# A two-helix minibinder against an Spx/MgsR family regulator

This site poses a problem of mixed charge. Arginines and aspartates share one of its helices, and the neighbouring loops and strand add further charges and exposed backbone. A binder must fit this uneven polar surface well enough to compete with water.

The target is the Spx/MgsR family RNA polymerase-binding regulatory protein of Larsenimonas rhizosphaerae. All structures and effects on binding here are computed, not measured.

Target sequence: MFTFLGLSTCDTCRKARRWLDNAGIDYQVIDVRKDTVSAERRRSLLEQVGPATLINRRSTTWRNLSESERQSLENDQGLDAADHLLESSPSLMKRPILMASDKVVMVGFDATRYQQLINDSGDAPTA

Starting binder: SLEELMDELDRLMDIKRKIRSRYNAAARKYPGDKEMLAYLKGRYLFYSGLVAGLDFIVDEEIKRQQ

Each candidate carries substitutions in the parent sequence, the best binder design so far, and is compared with it.

## The first helix, along the target's loops and strand

Q: Binder R20 lies against target G24 and forms a salt bridge with target D26. What does R20->I do?

A: It is predicted to impair binding severely. No reliable complex emerges, probably because isoleucine lacks arginine's reach and charge.

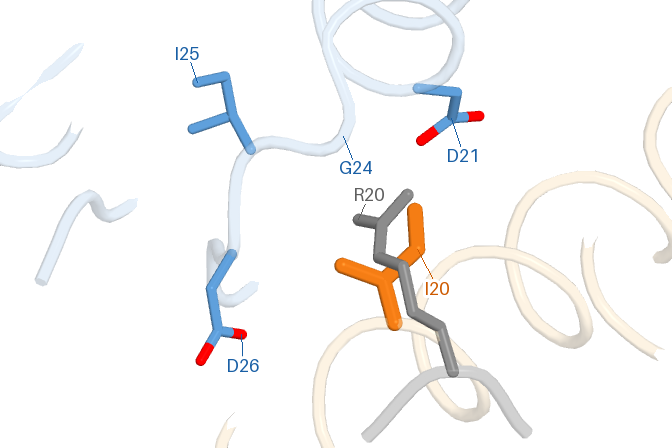
Binder R20->I near target D21, G24, I25 and D26, with the old side chain gray, the new one orange and target residues blue. These views use one predicted model apiece and draw its polar contacts as dashes; only those that persist from model to model count as bonds in the text.

Q: Binder D10 touches target S8, pairs with target R17 and sits near the like-charged target D31. Binder R17 rests on target Y27 and hydrogen-bonds to its backbone, despite lying near target R17. How does D10->E/R17->K fare?

A: This candidate is a far poorer predicted binder, with no dependable placement. Both charges are preserved, so side-chain geometry seems to matter, though either substitution could be responsible.

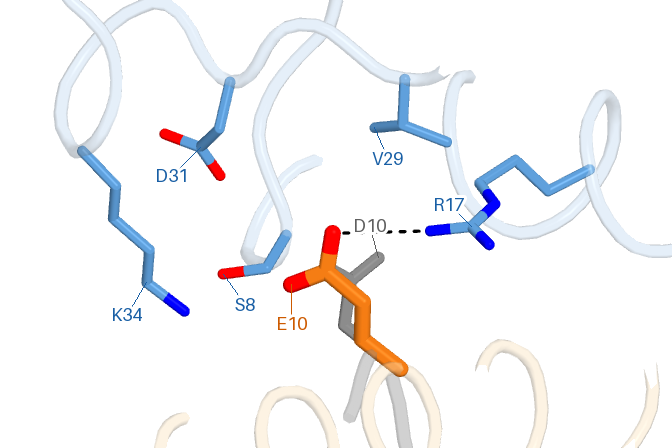
Binder D10->E near target S8, R17, V29, D31 and K34.

Q: What about R17->A alone, at the binder residue that meets target Y27?

A: It is expected to hurt greatly, and the binder finds no convincing position. The hydrogen bond and packing at target Y27 apparently outweigh any repulsion between the two arginines.

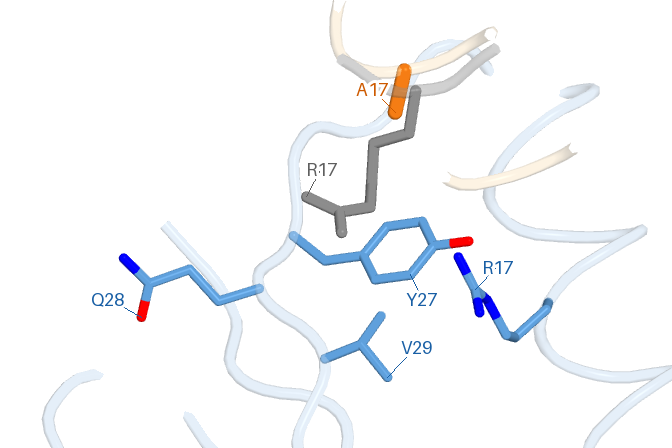
Binder R17->A near target R17, Y27, Q28 and V29.

Q: And D10->Y, replacing the binder aspartate beside target S8 and R17?

A: Predicted binding is badly impaired, leaving no trustworthy arrangement to inspect. A large ring may simply not fit here.

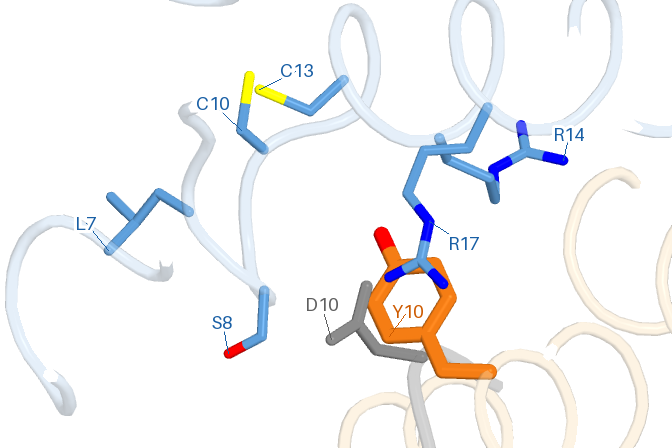
Binder D10->Y near target S8, C10, R14 and R17.

## The N-terminal end of the first helix

Q: Binder M6 nestles against target T9, C10 and D11. What follows from M6->F?

A: The result is a poorer predicted binder. Phenylalanine keeps target T9 and D11 and reaches R14, but loses C10. Flexible methionine probably follows this loop better than a rigid ring.

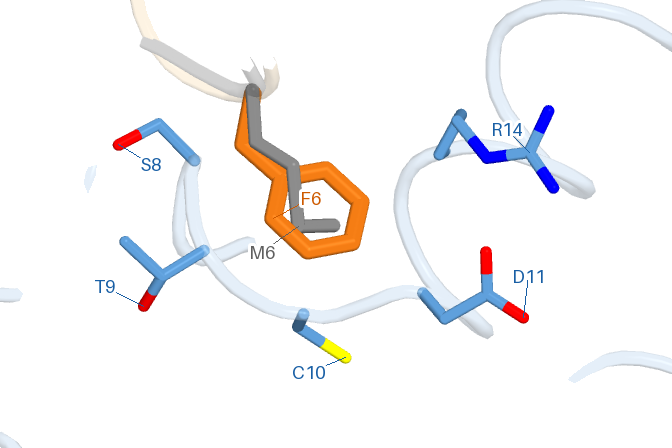
Binder M6->F near target T9, C10, D11 and R14.

Q: Binder D7 hydrogen-bonds to target S8 and pairs with target K34. How does D7->E compare?

A: It is predicted to improve binding and enters the parent sequence. Glutamate retains both interactions, touches target T9 and adds a salt bridge to target R33. The extra methylene likely brings more of these loops within reach.

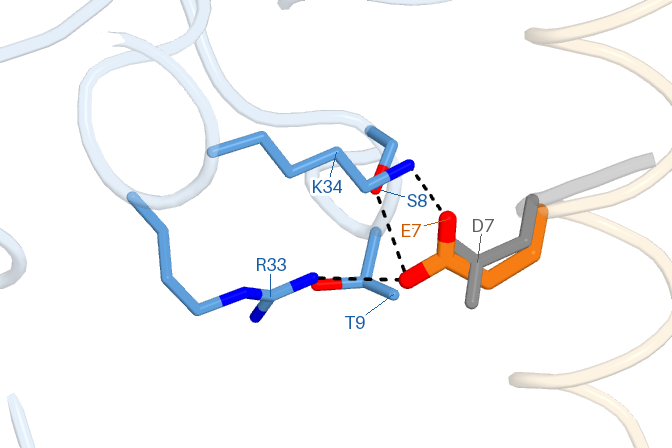
Binder D7->E near target S8, T9, R33 and K34.

## Positions across both helices

Q: Binder S48, in the second helix, has no lasting contact with the target. What does S48->A do?

A: Predicted binding is about the same, so S48 stays. Alanine makes no steady contact either, and a new touch between binder K16 and target D21 brings no evident benefit.

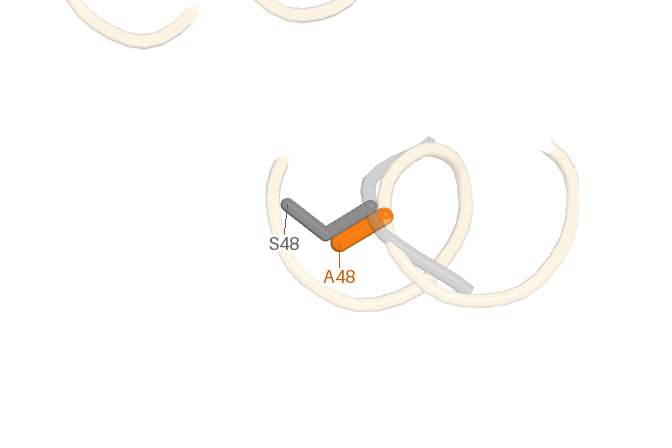
Binder S48->A, with no target residue near enough to draw.

Q: Binder D10 meets target S8 and R17, while binder R20 meets target G24 and D26. What comes of D10->Q/R20->L?

A: The pair is expected to hurt severely, and no credible complex forms. Two salt-bridging charges disappear together. The earlier isoleucine result suggests that losing binder R20 could suffice, but the effects cannot be separated.

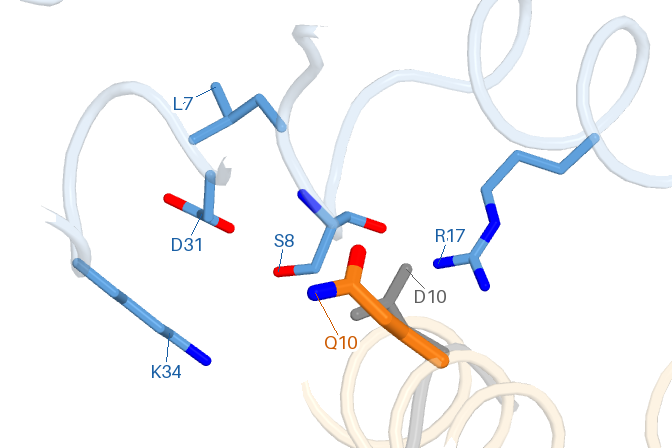
Binder D10->Q near target S8, R17, D31 and K34.

Q: In the parent sequence, binder R17 contacts target Y27 and V29, and binder R20 contacts target G24 and D26. How does R17->L/R20->Y perform?

A: It is a much poorer predicted binder, and its placement is uncertain. Leucine and tyrosine offer packing surface, but presumably cannot reproduce the arginines' polar interactions.

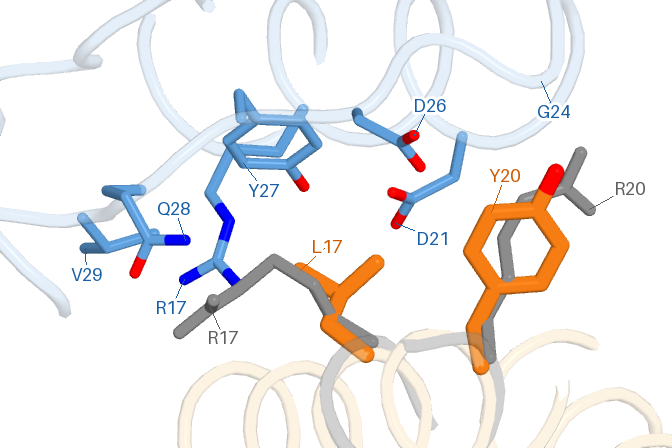
Binder R17->L/R20->Y laid onto the parent sequence's pose, near target D21, G24, D26, Y27 and V29.

Q: Binder L50 has no regular partner on the target. What is the effect of L50->K?

A: It makes little difference to predicted binding and is not carried forward. Lysine also finds no partner, suggesting that this position lies outside the interface.

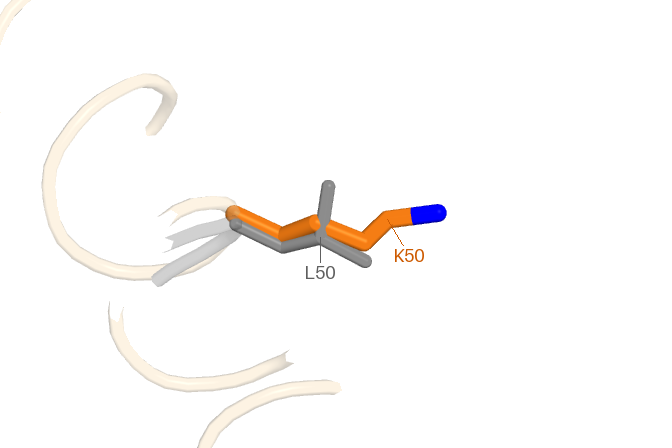
Binder L50->K, with no target residue close enough to show.

Q: What happens with R20->Q, at the binder residue touching target G24 and D26?

A: This substitution is predicted to impair binding, though less than isoleucine does. Glutamine holds no steady target contact. Polarity alone seems insufficient without arginine's length and positive charge.

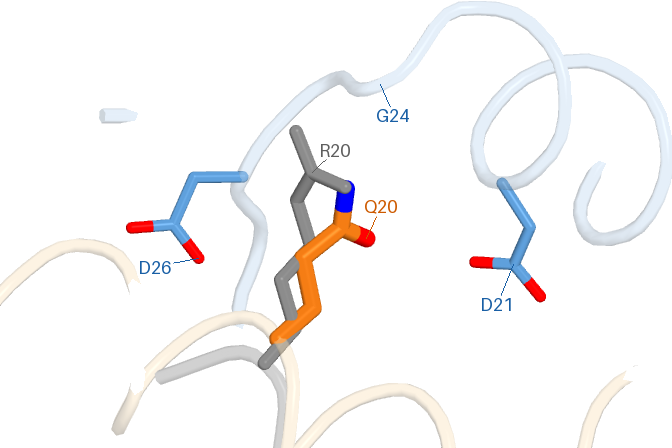
Binder R20->Q near target D21, G24 and D26.

Q: Binder D55 forms salt bridges with target R14 and R18. Where does D55->E lead?

A: It is expected to hurt. Glutamate keeps both bridges and lies against target R18, so the contacts do not explain the loss. The shorter aspartate may hold its charge in a better position.

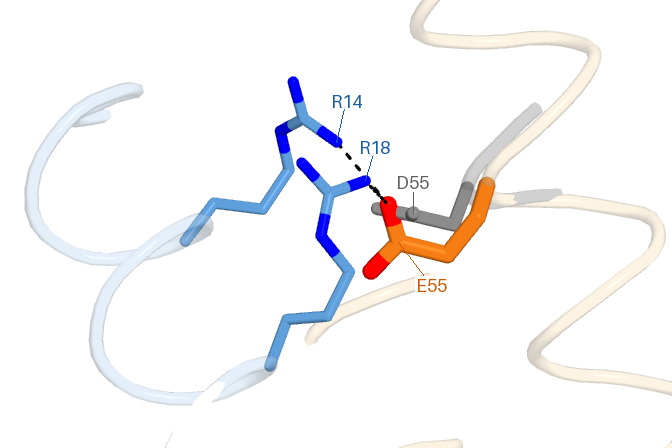
Binder D55->E near target R14 and R18.

Q: Binder D10 sits by target S8, R17 and D31, whereas binder E60 has no stable target contact. What does D10->S/E60->A yield?

A: It yields a better predicted binder, and both substitutions join the parent sequence. Serine still touches target S8 and hydrogen-bonds to target R17, without placing a negative charge near target D31. Binder A60 remains out of contact.

A preference for a small residue at binder position 10 would fit the poorer candidates carrying glutamate, glutamine or tyrosine there. However, neither substitution is tested alone, so the gain belongs to the pair.

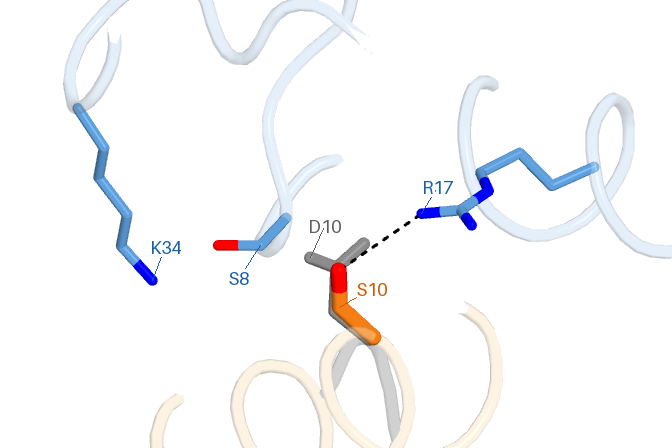
Binder D10->S near target S8, R17 and K34.

Q: Binder K16 makes no consistent target contact in the parent sequence. What does K16->E do?

A: It is expected to help and is retained. Its own new neighbour is the like-charged target D21, which does not explain the gain. Elsewhere, binder R20 now pairs with target D21, and binder M13 and V51 settle against target R18. The benefit may be indirect, through a small rearrangement of the interface.

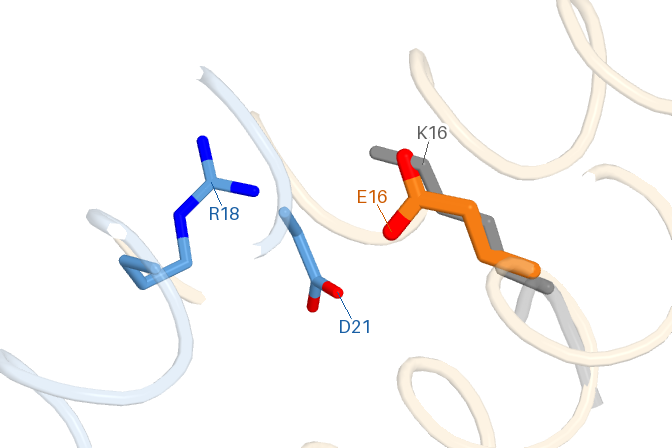
Binder K16->E near target R18 and D21.

## The second helix and the target's arginines

Q: Binder D55 bridges target R14 and R18 and rests against the latter. How does D55->Q fare?

A: Predicted binding is greatly impaired, and no reliable complex remains. Glutamine resembles glutamate in size but lacks its charge. Together, the two candidates suggest that extra length costs something here and losing the charge costs much more.

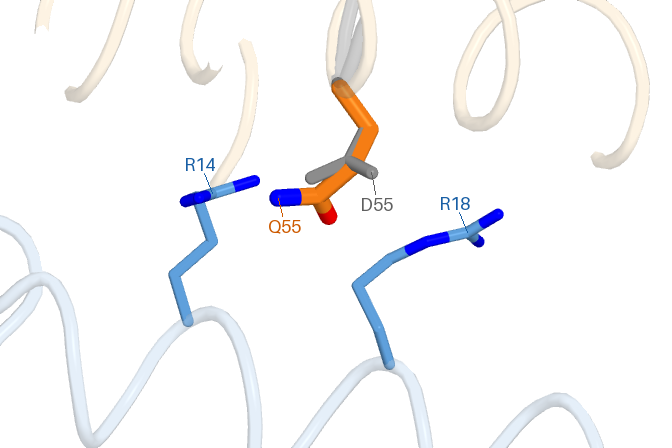
Binder D55->Q laid onto the parent sequence's pose, near target R14 and R18.

Q: Binder D59 now pairs with target R14 alone. What about D59->E?

A: Predicted binding is essentially unchanged, so D59 stays. Glutamate preserves the bridge while approaching the like-charged target D11. This position appears less sensitive to length than binder position 55.

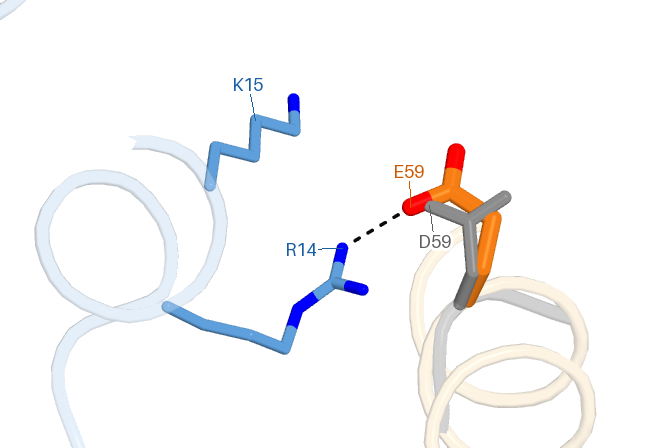
Binder D59->E near target R14 and K15.

## The interface as a whole

The best design carries D7->E/D10->S/K16->E/E60->A. It is a far better predicted binder than the starting sequence, and its interface is modelled with confidence.

Final binder: SLEELMEELSRLMDIERKIRSRYNAAARKYPGDKEMLAYLKGRYLFYSGLVAGLDFIVDAEIKRQQ

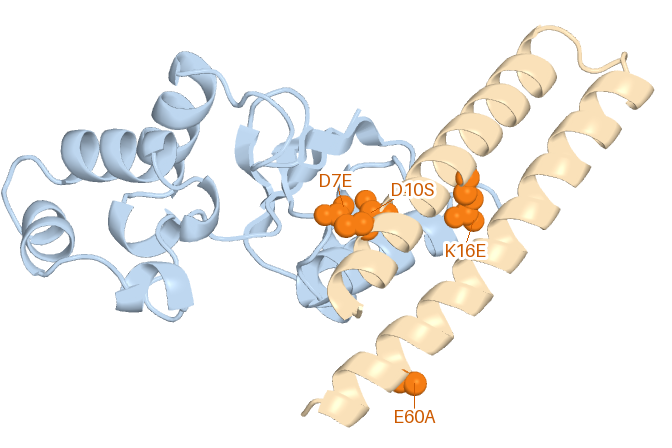
The final complex, with the target pale blue, the binder pale orange and side chains that differ from the start as orange spheres.

On the binder's first helix, the predictions favor arginine at positions 17 and 20. In the final model, binder R17 hydrogen-bonds to the backbone of target Y27, while binder R20 pairs with target D21 and bonds to the backbone of target I25. Near the target's S8 loop, they favor flexible methionine at binder position 6, glutamate at 7 reaching target K34, and serine at 10, tested only alongside A60. Glutamate is preferred to lysine at binder position 16, apparently for indirect reasons.

On the second helix, they favor aspartate at binder position 55, engaging target R14 and R18, and accept either acid at 59. Binder L9, M13, V51 and V58 pack against the target's arginines, and binder D14 pairs with target R17, though none of these is varied.

The predictions argue against aromatic rings at binder positions 6 and 10, replacing the arginines at 17 or 20, and lengthening or neutralizing the acid at 55.